Student: Which surface of the target does the binder cover?

Tutor: The modelled site spans a short helical stretch and a strand near the C-terminus, along with neighbouring turns and loops.

Student: The target is a DUF5615 domain-containing protein from a Chloroflexota bacterium: MSQPKIRFYLDENMDPKISEQLRRRGLDALSARDVGLLNVADGVQLRFAAAHGRVLCSKDSDFADPANWVVKHDGIAYFPDRSVSIGYAINALLELYRKETAENLKNSLRYL

The starting nanobody, numbered sequentially rather than by an antibody scheme, is: QVQLQESGGGLVQAGGSLRLTCALSERGYTIITMGWFRQPPGKEREFVASLRVGSGSTHYTDSVKGRFTISRDNAENTLYLQMNSLKTEDTAVYYCAARAYNRGRPRVIKVYWGQGTQVTVSS

Here is the predicted structure of the unmutated complex.
Amino acid sequence: MSQPKIRFYLDENMDPKISEQLRRRGLDALSARDVGLLNVADGVQLRFAAAHGRVLCSKDSDFADPANWVVKHDGIAYFPDRSVSIGYAINALLELYRKETAENLKNSLRYL
Amino acid sequence: QVQLQESGGGLVQAGGSLRLTCALSERGYTIITMGWFRQPPGKEREFVASLRVGSGSTHYTDSVKGRFTISRDNAENTLYLQMNSLKTEDTAVYYCAARAYNRGRPRVIKVYWGQGTQVTVSS
């Protein structure tokens, strides 16, 4: 049997068109807008993604804060350049989806 | 892999001092930040202190400021926590942790944990 496929969650600072385009390509992706989690504290987004078995996609560097180290999660896909294009972000997440398993992303931070 | 081993815990009277040591064993990894965490009885693990490798910047939770000092011995790859003026509420299992990446995979960053050392502060 194949390994479980990556499921994505895009926090509020990621353009929701990214999640829409990923879904059009058959990937399981949600955004903070889809679930009504806008303007919430930094750790809420990470805990939501983890509770739903999703890789958190974010431009926010707060995940490096030691206070957040104790939170187990299913992975963070981090975009350090806040000016990346929507197209770049889509391609980076598609490449991650193709190259990695959900298991391999657990509790890791990946720079994209 | 990155391995962390805490030592130096034990039983100490309130007002006393204790120095925790974390031996870091790594090969081919770069350490970004090191830290101490603690888990008091019946509570969740909480942040105590951190030290950013390179800059040497330190941060402390409010309840330990002025009493605890985090430091690092670069030559021995060892992290310390000097705990002074200990209080009964400092009783906990103390954990060493490091945020690091393999130099062959620098875009993959993980947190590695030690197994913990017990600190018990009695009146």

Tutor: Every structure and outcome here is computed, with no experiment behind it. The starting design has no reliably predicted pose.

Student: If V108Q is made in CDR3, would you expect a stronger or weaker binder?

Tutor: Much stronger, in the prediction. A pose emerges in which the binder's Gln108 hydrogen-bonds to the target's Ser108, Arg110 and Asn104 backbone, and rests against that serine. An amide can donate and accept hydrogen bonds, which probably suits this polar patch better than valine's hydrocarbon. This mutant becomes the baseline.

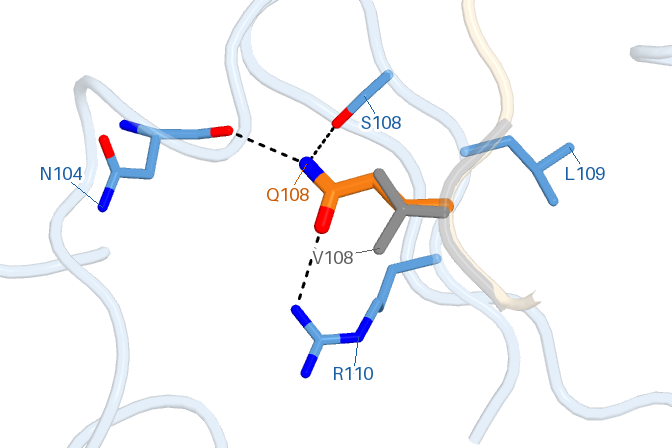
V108Q beside target Asn104, Ser108, Leu109 and Arg110, with the old side chain gray, the new one orange and target residues blue. Each close-up shows one of several predicted models, with close polar atoms joined by dashes; only those that persist from model to model count as bonds in the text.

Student: Could T33I, in CDR1, boost predicted affinity for the target?

Tutor: No, it is predicted to reduce binding sharply. The binder's Thr33 lies against the target's Trp69, and with isoleucine the model no longer settles on a pose. The added bulk or the lost hydroxyl could be responsible.

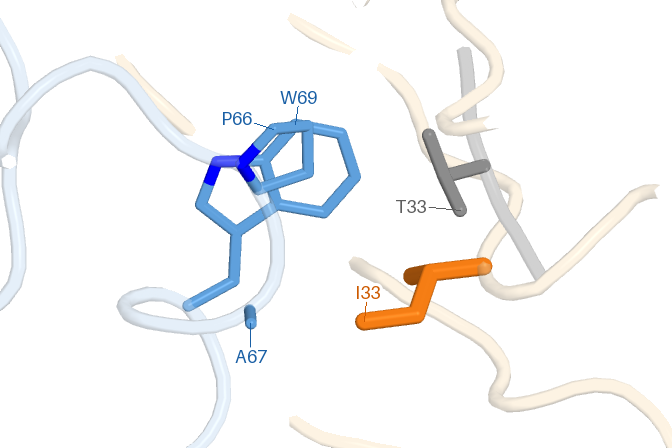
T33I near target Pro66, Ala67 and Trp69.

Student: Does predicted binding survive R99L+I109L, both in CDR3, intact?

Tutor: Yes, and it improves. The binder's Arg99 touches target Ala64 and Trp69, whereas Leu99 keeps only Trp69. At binder position 109, leucine retains isoleucine's backbone hydrogen bond with target Leu109 and its contact with Tyr111, and adds packing against Leu109. Removing a charge beside an aromatic ring and fitting the strand more snugly could both help, but their effects can't be separated. Both join V108Q in the baseline.

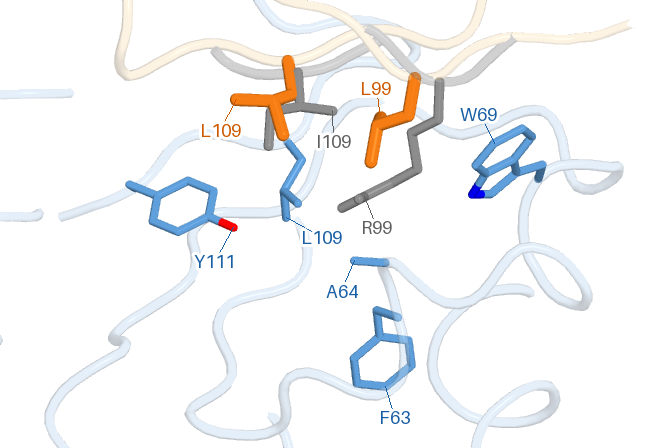
R99L+I109L with target Phe63, Ala64, Trp69, Leu109 and Tyr111.

Student: Is T33I worth pursuing on this new baseline?

Tutor: No, it is predicted to bind worse. The pose holds this time, and Ile33 meets the target's Trp69 just as threonine does. The extra hydrocarbon finds no new partner, so the baseline keeps Thr33.

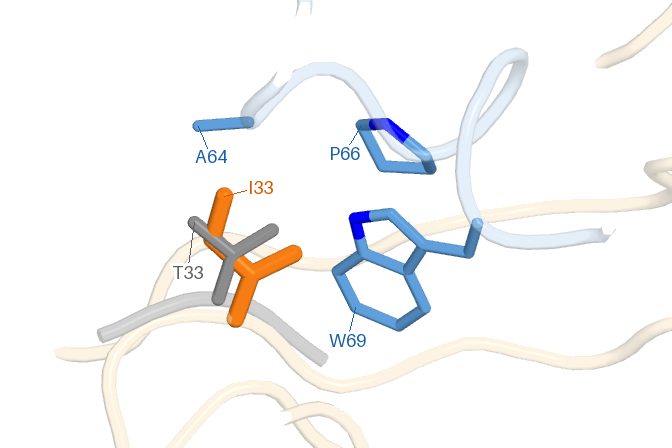
T33I beside target Ala64, Pro66 and Trp69.

Student: Would you call K110R, in CDR3, a stronger or weaker binder?

Tutor: Weaker, as modelled. The binder's Lys110 lies against target Ser108. Arginine keeps that contact and adds hydrogen bonds to the backbone of target Asn104 and Lys106. Those look like gains, so the contacts don't explain the decline.

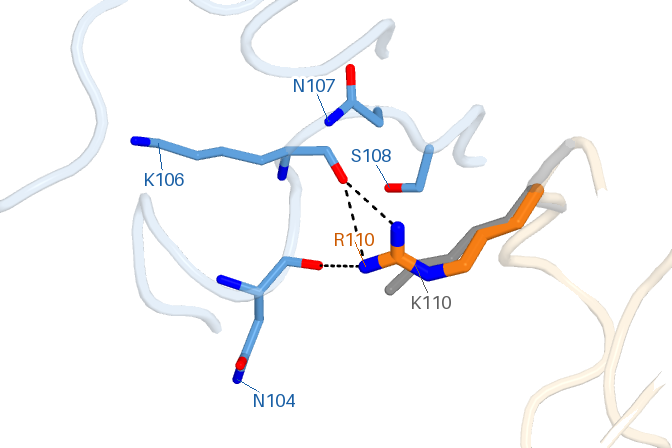
K110R with target Asn104, Lys106, Asn107 and Ser108.

Student: Could L99I+R107Y, in CDR3, raise the modelled affinity?

Tutor: No, predicted binding falls steeply, and no dependable pose remains. In the baseline, Leu99 sits on the target's Trp69, while Arg107 leans on target Tyr111 and pairs with it backbone to backbone. The mutant disturbs both parts of the site at once, so neither mutation can be singled out.

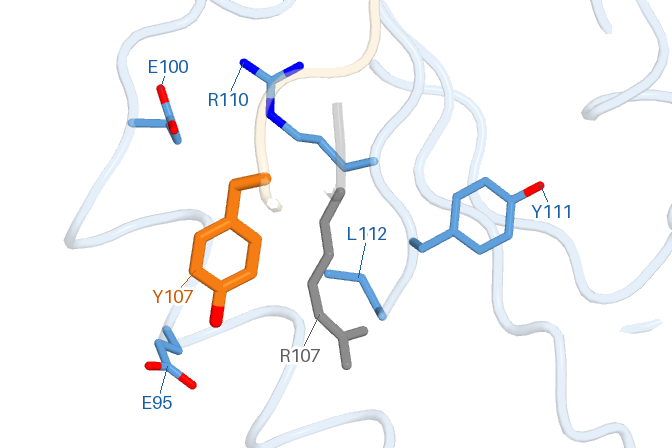
R107Y near target Glu95, Glu100, Arg110, Tyr111 and Leu112.

Student: Does binding come through A98M, in CDR3, intact?

Tutor: No, it is expected to weaken. The binder's Ala98 only grazes the target's Trp69, and the longer methionine makes no more of that contact.

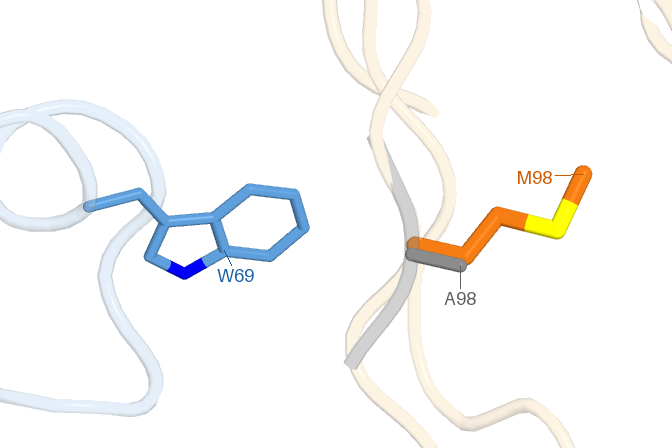
A98M beside target Trp69.

Student: Is A98W worth pursuing for binding?

Tutor: No, it also binds worse in the model. Two tryptophans might stack, but the binder's Trp98 merely brushes target Trp69, as alanine does. Since neither large side chain gains anything, I infer that this position is poorly placed to reach the target.

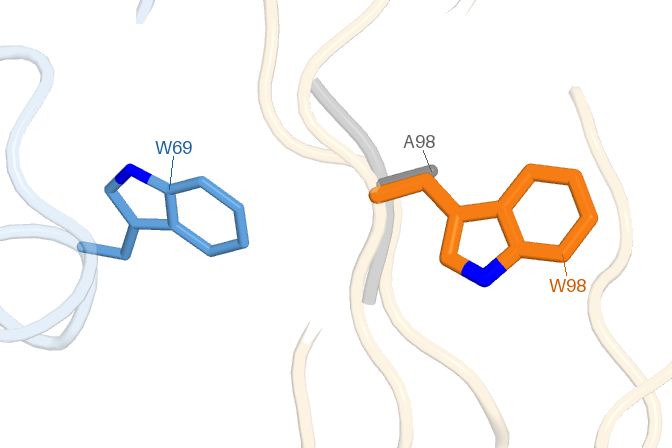
A98W beside target Trp69.

Student: With T33I+K110R together, is the binder stronger or weaker?

Tutor: Weaker, according to the prediction. Ile33 keeps threonine's contact with target Trp69. The binder's Arg110 stays against Ser108 and again reaches the backbone of Asn104 and Lys106. Each mutation is unfavorable alone, and pairing them rescues neither.

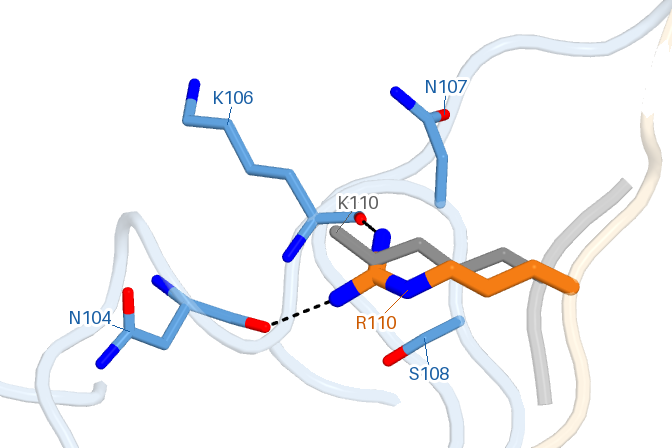
K110R, from the double mutant, with target Asn104, Lys106, Asn107 and Ser108.

Student: Could R107V, in CDR3, strengthen predicted binding?

Tutor: No, it is expected to reduce binding greatly. Arginine's packing and backbone hydrogen bond with target Tyr111 give way to glancing contacts with Arg110 and Tyr111. The binder's Pro106 now meets target Arg110, while its Arg105 loses a salt bridge to Glu100, along with an unfavorable closeness to Arg110. Valine has the same backbone groups for hydrogen bonding, so these changes suggest that the loop shifts without the long side chain.

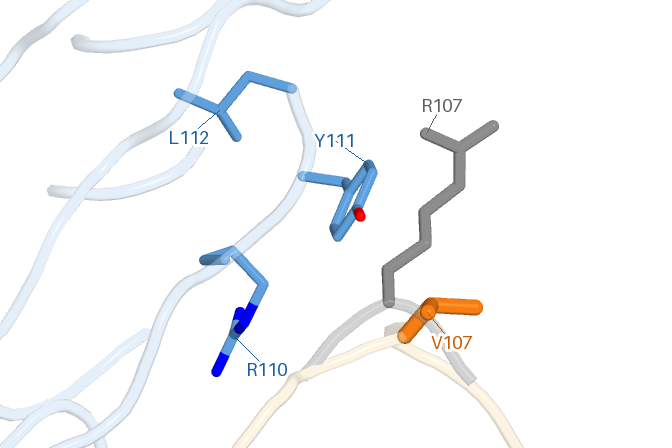
R107V with target Arg110, Tyr111 and Leu112.

Student: Does binding survive Q108S intact?

Tutor: No, it is predicted to weaken. Like glutamine, the binder's Ser108 touches and hydrogen-bonds to target Arg110, but it loses the bonds to target Ser108 and the Asn104 backbone. Polarity alone seems insufficient, and glutamine's length probably lets it bridge all three partners.

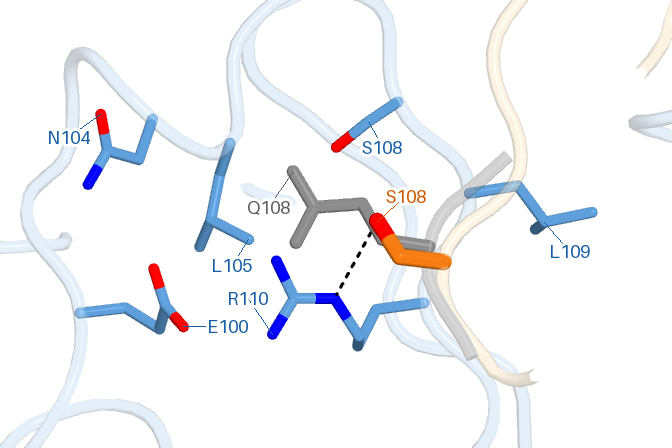
Q108S with target Glu100, Asn104, Leu105, Ser108, Leu109 and Arg110.

Student: Is G35S+V111I, in CDR1 and CDR3 respectively, worth pursuing?

Tutor: No, it is computed to bind far worse. Ser35 presses on the target's Trp69, which glycine hardly reaches, and Ile111 touches that ring as valine does. Further away, the binder's Arg105 parts from both Glu100 and Arg110, and Gln108 loses its bond to the Asn104 backbone. Extra bulk around the tryptophan may displace the binder, though either mutation could be the cause.

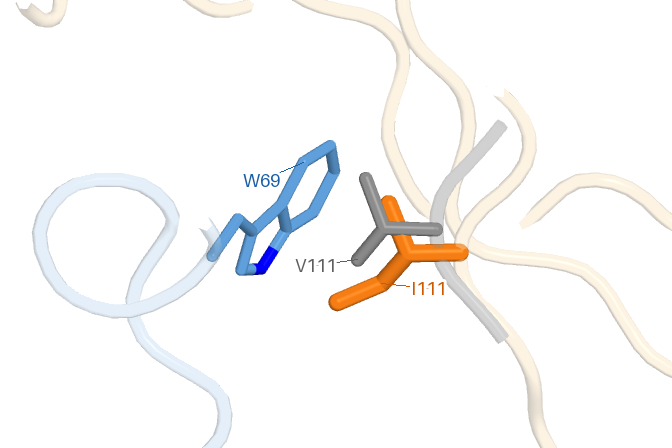
V111I beside target Trp69.

Student: Would G35W make a stronger or weaker binder?

Tutor: Far weaker, by prediction. The binder's Gly35 makes only faint contact with target Trp69, and with tryptophan there the model finds no convincing pose. The space beside glycine may be room that the target's ring needs.

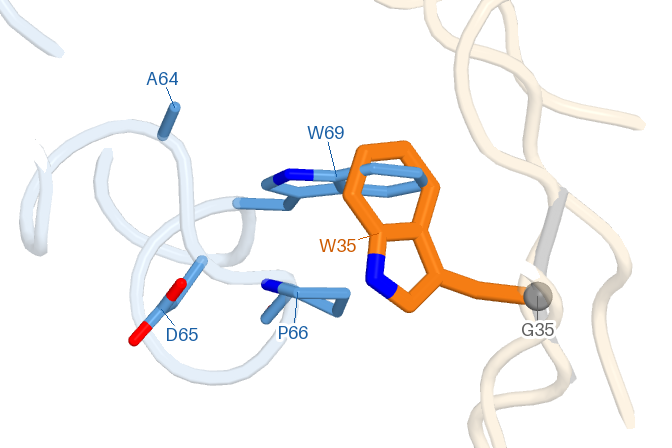
The G35W mutant laid onto the baseline's pose, near target Ala64, Asp65, Pro66 and Trp69.

Student: Could T33I+M34L, both in CDR1, boost the computed affinity?

Tutor: No, the predicted affinity drops. Ile33 still meets target Trp69, while Leu34 gives up methionine's marginal contact with that ring. T33I is already unfavorable alone, so the effect of M34L is unclear.

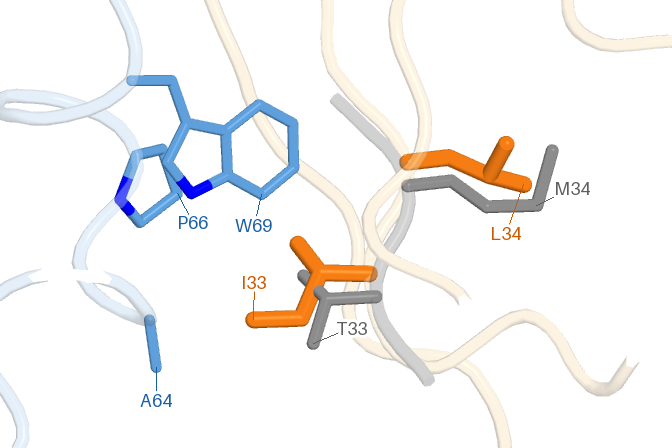
T33I+M34L near target Ala64, Pro66 and Trp69.

Student: Does binding hold up under N102H+K110R, in CDR3?

Tutor: No, it weakens in the model. Neither asparagine nor histidine at binder position 102 makes lasting contact with the target. The binder's Arg110 keeps lysine's contact with Ser108 and adds the backbone bonds to Asn104 and Lys106, but here it also nears the like charge of target Arg110. Meanwhile, the binder's Arg105 leaves Glu100 and Arg110, and Gln108 loses its bond to Asn104. These changes may contribute, although K110R fares worse than the baseline even without them.

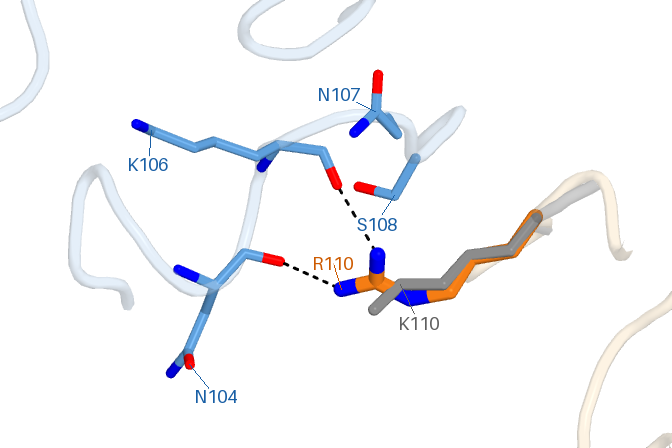
K110R, from the mutant that also carries N102H, with target Asn104, Lys106, Asn107 and Ser108.

Student: Is T33L worth pursuing for binding?

Tutor: No, it is predicted to bind worse. Leucine contacts target Trp69 just as threonine does, so the contacts give no clear reason. With isoleucine also unfavorable, this position seems to prefer threonine's smaller size or its hydroxyl.

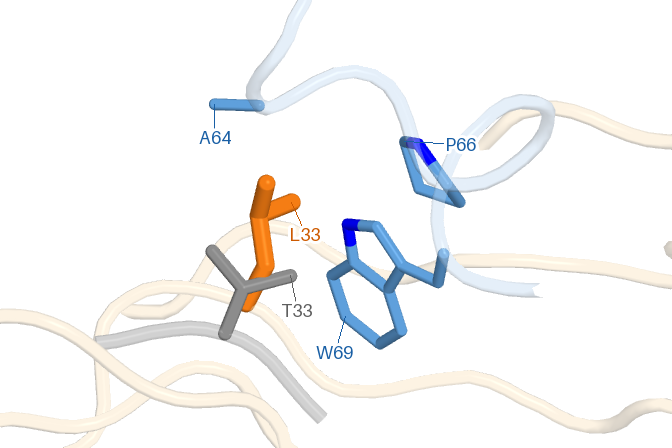
T33L beside target Ala64, Pro66 and Trp69.

Student: Which design comes out best overall?

Tutor: The baseline carrying V108Q+R99L+I109L: QVQLQESGGGLVQAGGSLRLTCALSERGYTIITMGWFRQPPGKEREFVASLRVGSGSTHYTDSVKGRFTISRDNAENTLYLQMNSLKTEDTAVYYCAALAYNRGRPRQLKVYWGQGTQVTVSS

Its predicted binding is far better than the starting design's, though confidence in the interface is only moderate.

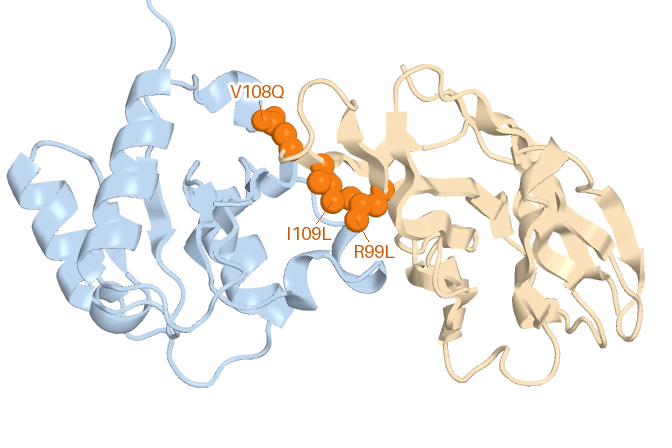
The whole final complex, with the target pale blue, the binder pale orange and the side chains that differ from the start as orange spheres.

Student: So what does this target want from a binder?

Tutor: The predictions favor two things. One is a mostly hydrophobic cradle for the target's Trp69, formed by the binder's Thr33, Phe37, Ala97, Leu99, Val111 and Trp113. Beside it, Phe37, Phe47 and Ser50 cover target Pro66, while Phe37, Arg45 and Trp113 meet Val70. Of these binder positions, only 33, 99 and 111 are varied here.

The other is CDR3 running along the target's C-terminal strand. The binder's Arg107 and Leu109 pair their backbones with target Tyr111 and Leu109, offering a long side chain and a hydrophobic one for packing. Position 108 favors glutamine, which is polar and long enough to link target Asn104, Ser108 and Arg110. The binder's Arg105 adds a salt bridge to Glu100.

The predictions argue against added bulk at binder positions 33, 35 and 98, against shortening 107 or 108, and against replacing Lys110 with arginine, despite its extra hydrogen bonds.